Client: A phenylalanine on one of the target's helices sits between my antibody's variable domains. The target is a nucleotidyltransferase from Bacteroidota.

Target sequence: MVVERQKIRARLAAIKPILAQRYPIDSLAFFGSVARNEATNTSDIDILVEFNKPIGFQFFSLAKDLEDYLQMPVDLVSRNGIKPAYFVAIEPDLIYV

Starting Fv: VH: QVQLQESGPGLVKPSETLSLTCTVSGFSLRNHFWHWVRQAPGKGLEWLGVIDGYTNTLYNTPFTSRLTISVDTSKNQFSLKLSSVTAADTAVYYCARTYKSAILHWGQGTLVTVSS VL: EIVLTQSPDFQSVTPKEKVTITCRASQSVGTFLHWYQQKPDQSPKLLIKHASTLQSGIPSRFSGSGSGTDFTLTINSLEAEDAATYYCQQVTGDTLTFGQGTKLEIK

The two are predicted to dock like this:
């Protein structure tokens, strides 16, 4: 699978409003090798999500919906789950949709 | 490498509070689901509850009034307190971590006996 | 509450035979159904995730199938080391439950 930053951004922007009807999504972004245009065909896409309320195990359903839509492995990360120092490191890579 | 290790008293008196700690190495407690699962001698696996990276908890219904799961991110530990224990709470207690909805990482388990 | 019912509870099997264990959910769990192996005095070990995906390091004689409410774990050509108790597990909504377990013994 060829992974291109501009395609991923467009696809995520398209699905975000649909997902927001089902999940309490506050913000959605991607980062990592895809965001830096360094991804290979074996890369996971790193997606940062923030929720306006807890969703419990529906976190896994959201991750699967994203994988099904993007047709590639997704590493879904909640905003509060990233260590502060790691967030500072990825912040320049973040592409919000 | 993610490693989980349970610690706590192996013997608890009836009516007291069972208290266990899981120490996690190799990964931050944030952004993961951290479980407690138990197994009574000769019986099956029983999920007790979970804590997430936002400190939100979900408890299995029979335990909602007795169970508290908490996290101490400074020590990379999460904990179990089960109040008002009886002999029925005698079990091996496992801490565990979900990876992509499945429980991939399990502690060794620690036997807790509830006895006078 | 989602109840997982495994069948059989116990099976005595001969090496090299094909073994099938079923798990039925009381409500649909989609593909969020996982299988574990537990040997005596050991922690459970993940075998199959998301109904059919073999976990890394698990022998290819193990396979899983199903979706929704009906799931199957298959062991093609049983080995002596496969004597263990097997559990299915679901995680949906606000619940995580295990099946009651299936114990396999070697004849």
């Amino acid at each position: 699978m060829v992974v291109e930053r501009q395609k991923i951004r467009a696809r995520l922007a398209a699905i975000k409003p649909i997902l927001a009807q089902r999940y309490p999504i506050d913000s959605l972004a991607f980062f990592g090798s895809v965001a830096r245009n360094e991804a290979t065909n074996t890369s996971d896409i790193d997606i940062l999500v923030e929720f306006n309320k807890p969703i419990g195990f529906q976190f896994f359903s959201l991750a699967k919906d994203l994988e099904d839509y993007l047709q590639m492995p997704v590493d879904l990360v909640s905003r509060n789950g990233i260590k502060p120092a790691y967030f500072v490191a990825i912040e320049p890579d973040l592409i919000y949709v | 490498q993610v490693q989980l290790q349970e610690s706590g008293p192996g013997l608890v008196k009836p009516s007291e509070t069972l208290s266990l700690t899981c120490t996690v190495s190799g990964f931050s407690l944030r952004n993961h689901f951290w479980h407690w699962v138990r197994q009574a001698p000769g019986k099956g696996l029983e999920w007790l509850g979970v804590i997430d990276g936002y400190t939100n908890t979900l408890y299995n219904t029979p335990f909602t009034s007795r169970l508290t799961i908490s996290v101490d991110t400074s020590k990379n530990q999460f904990s179990l307190k089960l109040s008002s224990v009886t002999a029925a709470d005698t079990a091996v207690y496992y801490c565990a971590r979900t990876y992509k909805s499945a429980i991939l990482h399990w502690g060794q388990g620690t036997l807790v006996t509830v006895s006078s | 509450e989602i109840v997982l019912t495994q069948s059989p509870d116990f099976q005595s099997v001969t090496p090299k035979e094909k073994v099938t264990i079923t798990c039925r959910a009381s409500q649909s769990v989609g593909t969020f159904l996982h299988w574990y192996q537990q040997k005596p005095d050991q922690s459970p070990k993940l075998l199959i995730k998301h109904a059919s995906t073999l976990q890394s390091g698990i022998p290819s004689r193990f396979s899983g199938s199903g979706s929704g409410t009906d799931f199957t774990l298959t062991i093609n050509s049983l080995e002596a080391e496969d004597a263990a108790t097997y559990y299915c597990q679901q995680v949906t909504g606000d619940t995580l439950t295990f099946g009651q377990g299936t114990k396999l013994e070697i004849k």

How does the Fv meet that residue?

Consultant: All structures and binding effects here are inferred by computation, not observed. Numbering runs sequentially along each chain; antibody residues carry VH or VL, and the rest are the target's. Your phenylalanine is F57, surrounded by VH F33, VH H35, VH W47, VH V50, VH L58, VL V91 and VL L96. Each mutant is made from the best design so far, the baseline, and compared with it.

Client: What does VH R30S/G53A/S101L with VL T31R do?

Consultant: It is expected to hurt. In the baseline, VH S101 rests against F60, VL T31 grazes K64, and the other two positions have no steady contact. Leucine might crowd F60, but the mutant's placement is too uncertain to tell.

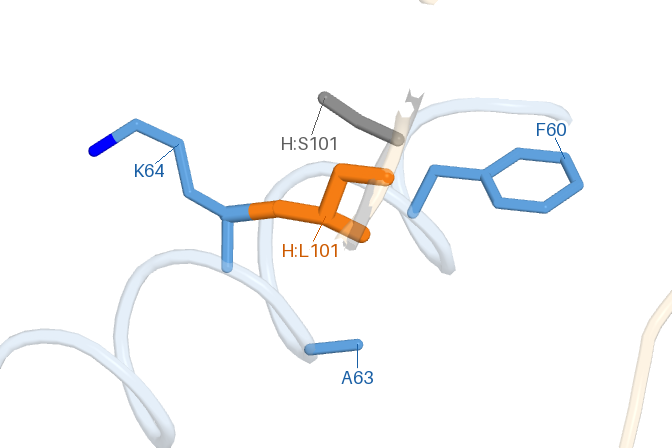
VH S101L near target F60, A63 and K64, with the old binder overlaid on the new pose, the old side chain gray, the new one orange and target residues blue. Dashes in these pictures mark polar contacts in a single prediction; the text follows the consensus of the predictions, so the two can differ.

Client: And VH N31L/S101T?

Consultant: The predicted effect is negative. VH N31 lies against V77 and hydrogen-bonds to the S78 backbone, a bond leucine's side chain cannot make. Threonine also adds a branch beside F60. With no dependable pose, either swap could be responsible.

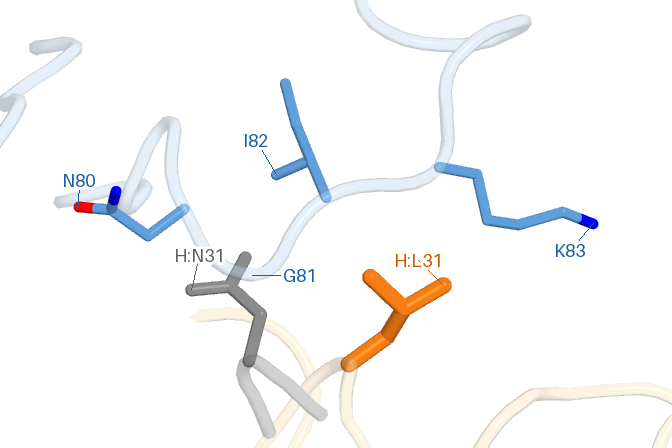
VH N31L near target N80, G81, I82 and K83, with the old binder overlaid on the new pose.

Client: How about VH R30N/F33V/Y54Q with VL T31E?

Consultant: That is expected to reduce affinity. VH F33 touches F57, F59 and F60, while VH Y54 lies against S78 and N80. The new contacts are uncertain, but valine would probably cover less of that aromatic cluster.

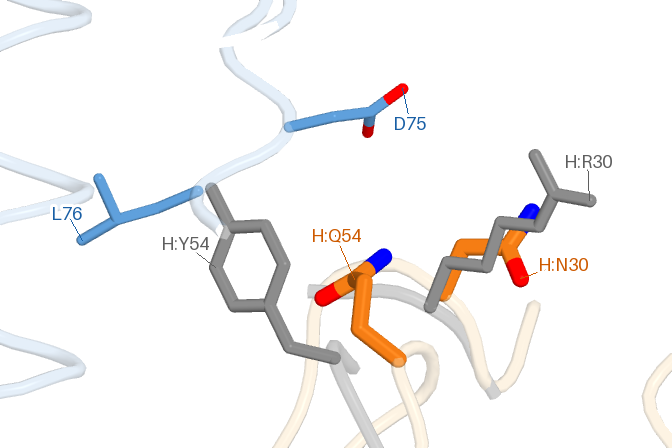
VH Y54Q/R30N with target D75 and L76, the old binder overlaid on the new pose.

Client: What about VH S28D/Y54L?

Consultant: It is expected to hurt, and no clear pose emerges. VH S28 has no steady contact, so losing the tyrosine against S78 and N80 is a plausible cause, though the added charge could matter too.

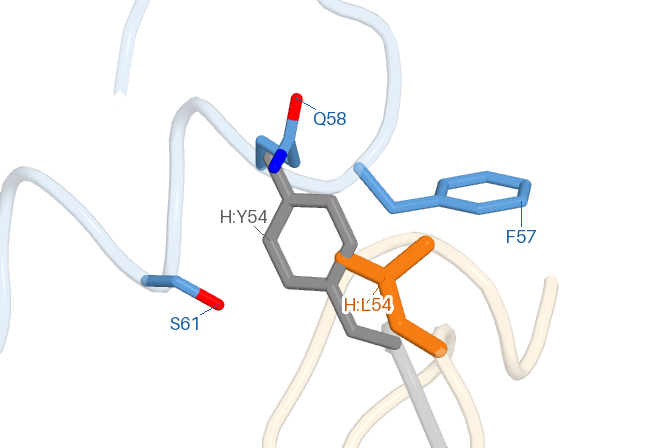
VH Y54L near target F57, Q58 and S61, with the old binder overlaid on the new pose.

Client: Suppose VH N31L comes with VL F32H?

Consultant: Again the predicted effect is negative, with no reliable placement. Besides removing the amide that bonds to S78, this puts a smaller, more polar ring where VL F32 covers F60, S61 and K64.

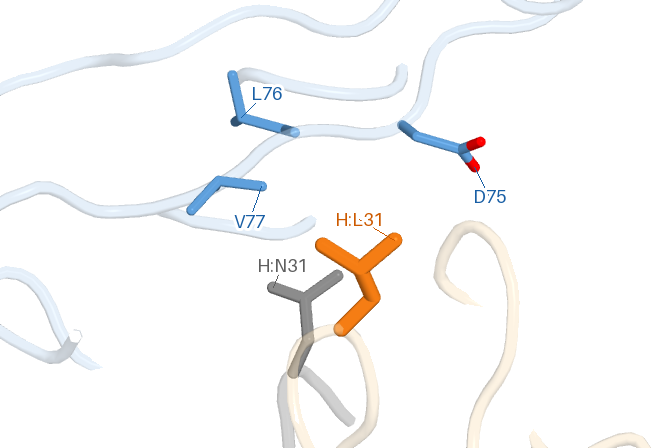
VH N31L near target D75, L76 and V77, with the old binder overlaid on the new pose.

Client: What about VH D52F with VL L96A?

Consultant: This pair is expected to enhance affinity and becomes the baseline. VH D52 has no steady partner, whereas the phenylalanine lies against G56. VL A96 still touches F57, as the leucine does. A ring may suit this largely nonpolar patch better than a carboxylate, and alanine may give F57 room, but their contributions cannot be separated.

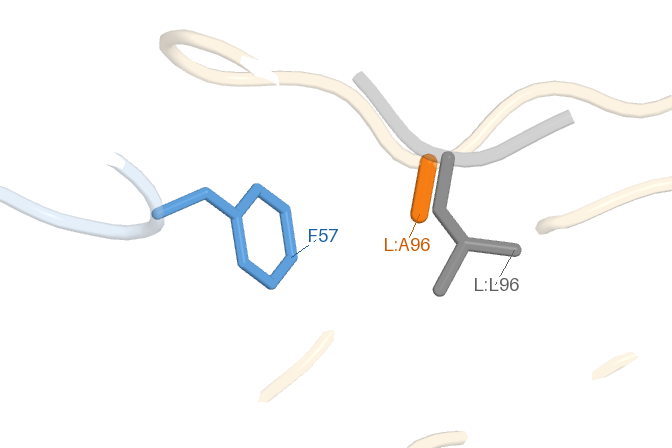
VL L96A beside target F57.

Client: And VH F33L with VL G93S?

Consultant: The predicted effect is strongly negative. VH F33 now spans G56, F57, F59 and F60, and VL G93 makes a backbone-to-backbone hydrogen bond with F57. The mutant's pose is unresolved, but leucine lacks the flat aromatic face, and serine may disfavor a backbone shape that glycine allows.

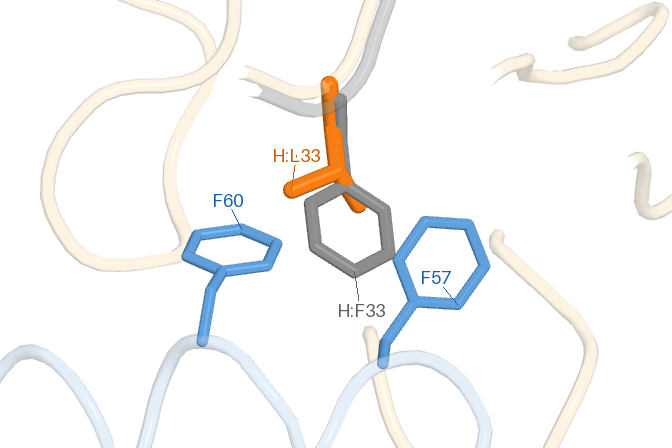
VH F33L near target F57 and F60, with the old binder overlaid on the new pose.

Client: How does VH F33Y/L58Y with VL T92G/A96S fare?

Consultant: It is expected to hurt badly. All four positions border F57 in the baseline, VL T92 only lightly. New hydroxyls may be costly to bury there, and glycine may loosen the loop, though there is no trustworthy pose to confirm either idea.

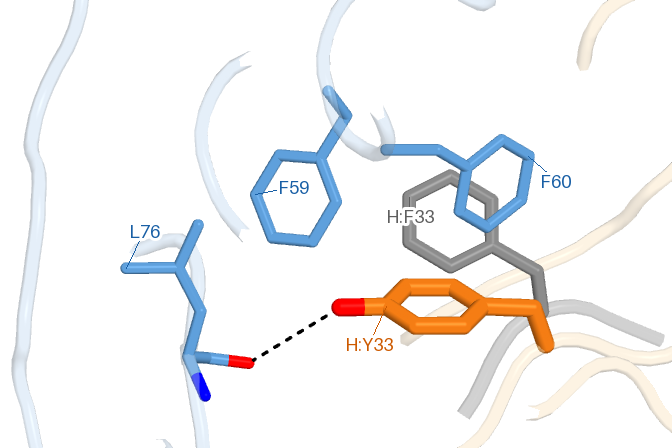
VH F33Y near target F59, F60 and L76, with the old binder overlaid on the new pose.

Client: What about VH S28P/F33M?

Consultant: That is expected to reduce affinity sharply, and its contacts are uncertain. Methionine is hydrophobic but flexible, so it may replace a rigid ring poorly against the target's phenylalanines. VH S28 has no steady contact to lose, but proline could reshape its loop.

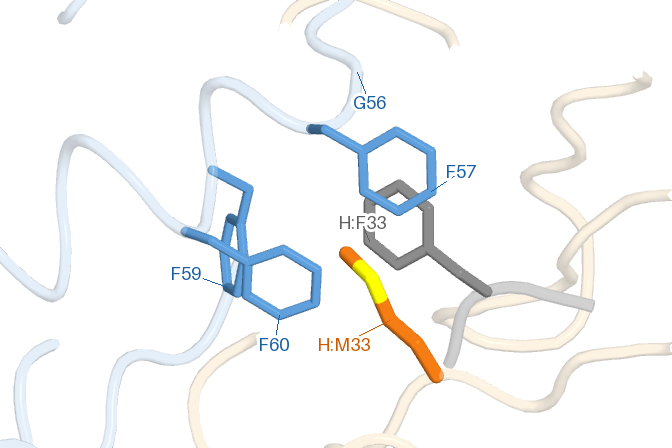
VH F33M with target G56, F57, F59 and F60.

Client: And VH S28A/F52H/S101D with VL F32L?

Consultant: A large negative effect is predicted, without a settled pose. The swaps replace the phenyl rings lying on G56 and F60, and put a charge where VH S101 meets F60. Poorer nonpolar packing is a reasonable guess.

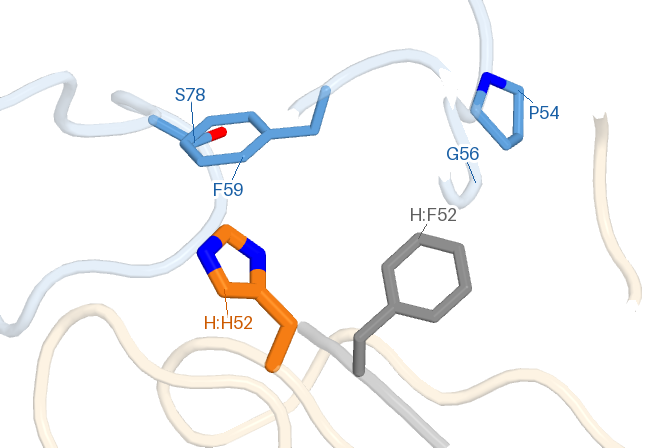
VH F52H with target P54, G56, F59 and S78.

Client: What happens with VH N56D and VL V91I?

Consultant: They are expected to help, and both enter the baseline. VH D56 loses the asparagine's contact with P54, while VL I91 touches F57 and F60 just as valine does. The gains lie elsewhere: VH L29 meets Y86, and VH R30 forms salt bridges with D46 and D75. The local contacts do not explain that shift.

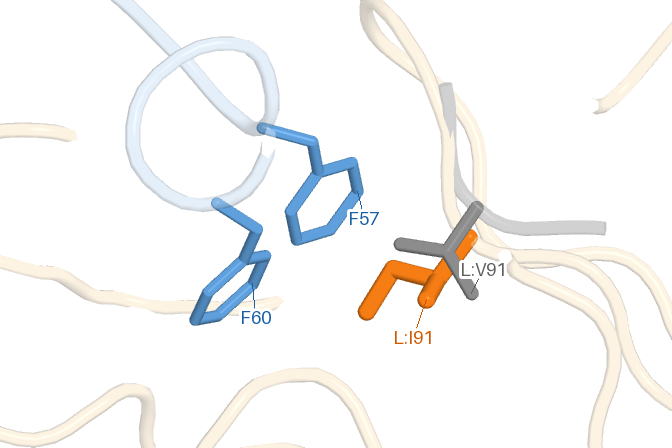
VL V91I beside target F57 and F60.

Client: How about VH F33T with VL F32T?

Consultant: The predicted effect is strongly negative. Both baseline rings touch F60, with VH F33 also reaching F57 and VL F32 reaching K64. Small, polar threonines probably cannot fill those spaces, although the mutant cannot be placed reliably.

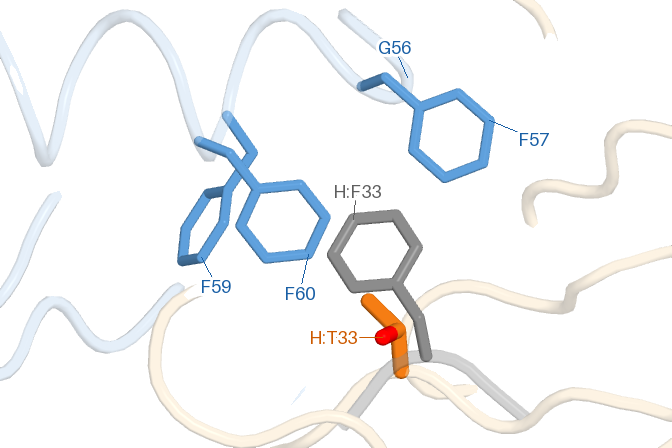
VH F33T with target G56, F57, F59 and F60.

Client: What about VH L29D/Y99R/K100R with VL I91V?

Consultant: The predicted effect is positive, making this the baseline. VH R99 forms a salt bridge with D75, where tyrosine has no steady contact. VH R100 pairs with D44, replacing the lysine's hydrogen bond to the V74 backbone. VH D29 stays against Y86, and the restored VL V91 keeps F57 and F60.

Elsewhere, VH R30 reaches the target's F31, VH F52 meets I55 and VH D56 bonds to the I55 backbone, while VH T98 eases off F60. Matching the acidic patch with arginines plausibly contributes, but no swap is isolated.

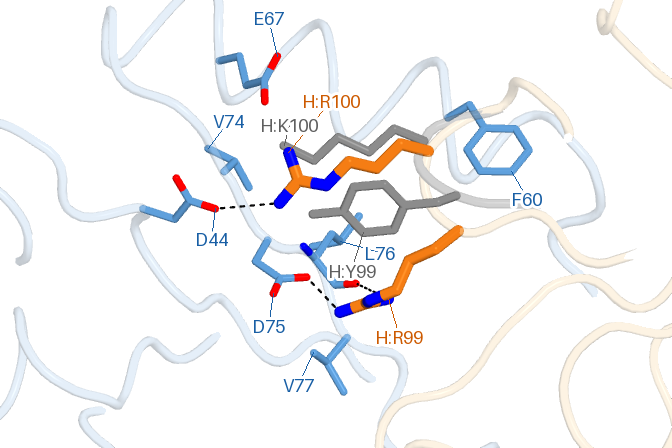
VH K100R/Y99R with target residues including D44, V74 and D75.

Client: And VH R30P/F33R?

Consultant: That is expected to hurt greatly. Proline touches V77, I82 and Y86 but gives up VH R30's salt bridges to D46 and D75 and its hydrogen bond to Y86. VH R33 keeps F59 and F60 but loses G56 and F57. VH N31's bond to S78 also goes, and new packing by VH F52 and VH Y54 apparently cannot compensate.

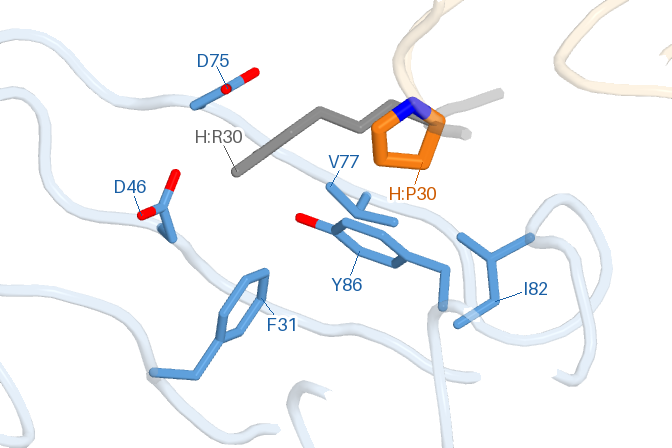
VH R30P with target F31, D46, D75, V77, I82 and Y86.

Client: What does VH V50F/D56L/R99I/S101I do?

Consultant: It is expected to reduce affinity substantially. VH L56 loses the aspartate's hydrogen bonds to the I55 and G56 backbone, and VH I99 loses the bridge to D75. VH F50 and VH I101 keep F57 and F60 respectively, but VH F33 comes away from G56 and F57, perhaps crowded by the new ring.

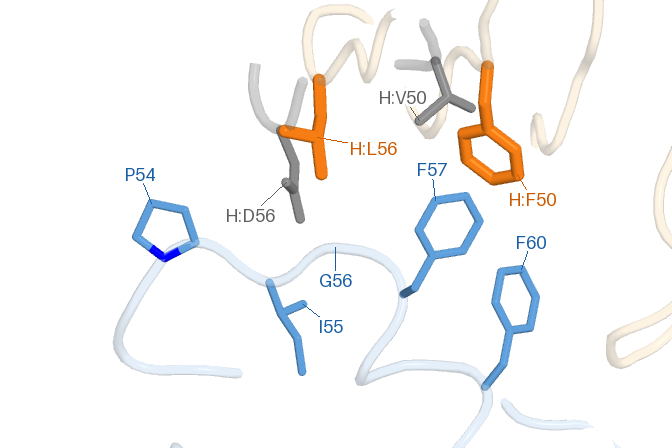
VH D56L/V50F with target P54, I55, G56, F57 and F60.

Client: How about VH R100S/S101G?

Consultant: The predicted effect is about neutral, so the baseline stays. The bridge to D44 disappears, both new residues only brush F60, and VH R30 packs less against D75. This suggests that the two replaced side chains add little here, perhaps because a salt bridge must repay the cost of shedding water.

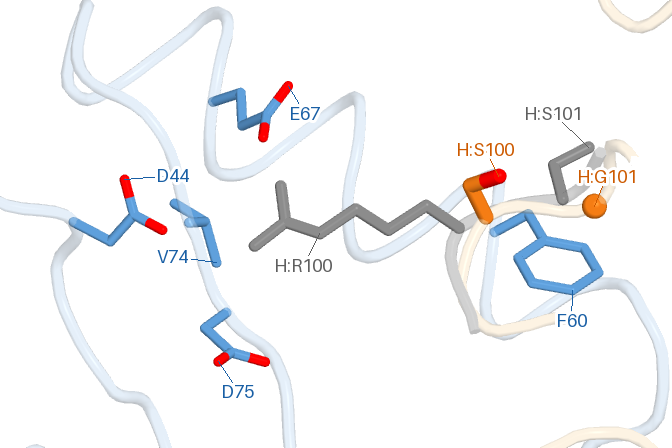
VH R100S/S101G with target residues including D44, F60 and D75.

Client: And VH D29L/R30Y/T98F with VL T31E?

Consultant: Together they are expected to hurt a great deal. VH F98 gains packing on F57 and F60, and VL E31 forms a salt bridge with K64. However, VH Y30 lies against I82 and K83 instead of pairing with D46 and D75, VH L29 leaves Y86, and VH D56 loses its backbone partners. Those losses seem to outweigh the gains.

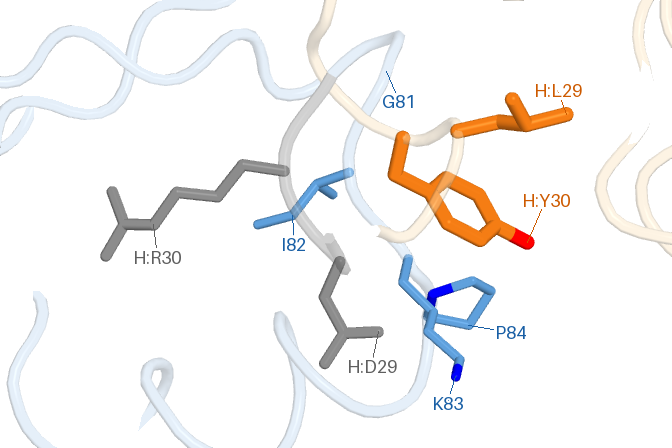
VH R30Y/D29L near target G81, I82, K83 and P84, with the old binder overlaid on the new pose.

Client: Which design comes out best overall?

Consultant: The one carrying VH L29D/D52F/N56D/Y99R/K100R and VL L96A. Together these swaps are expected to enhance affinity greatly over the start, and the interface is predicted with confidence.

Final Fv: VH: QVQLQESGPGLVKPSETLSLTCTVSGFSDRNHFWHWVRQAPGKGLEWLGVIFGYTDTLYNTPFTSRLTISVDTSKNQFSLKLSSVTAADTAVYYCARTRRSAILHWGQGTLVTVSS VL: EIVLTQSPDFQSVTPKEKVTITCRASQSVGTFLHWYQQKPDQSPKLLIKHASTLQSGIPSRFSGSGSGTDFTLTINSLEAEDAATYYCQQVTGDTATFGQGTKLEIK

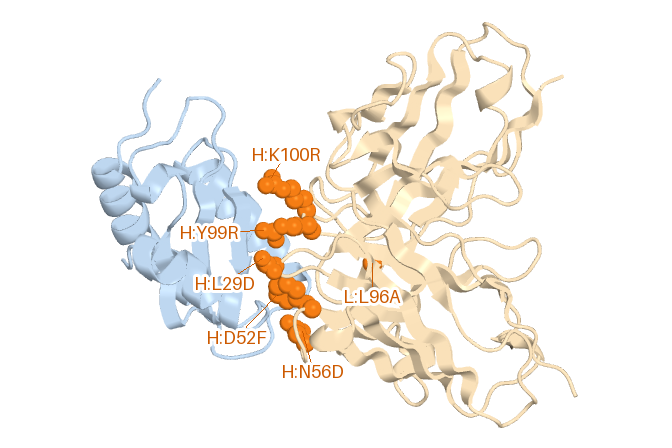
The final complex, with the target pale blue, the binder pale orange and side chains that differ from the start as orange spheres.

Client: So what does this target want from a binder?

Consultant: The predictions favor an aromatic and aliphatic cradle for F57, F59 and F60: rings at VH F33, VH F52 and VL F32, with compact side chains at VH V50, VL V91 and VL A96. Around it, they favor arginines at VH 30 and VH 99 facing the D46 and D75 patch, and short polar groups at VH N31 and VH D56 to bond with the target's backbone. The bridge from VH R100 to D44 looks dispensable.

They argue against replacing VH F33 or VL F32, and against trading those polar contacts for hydrophobic bulk. Since every mutant combines swaps, each position's preference remains an inference.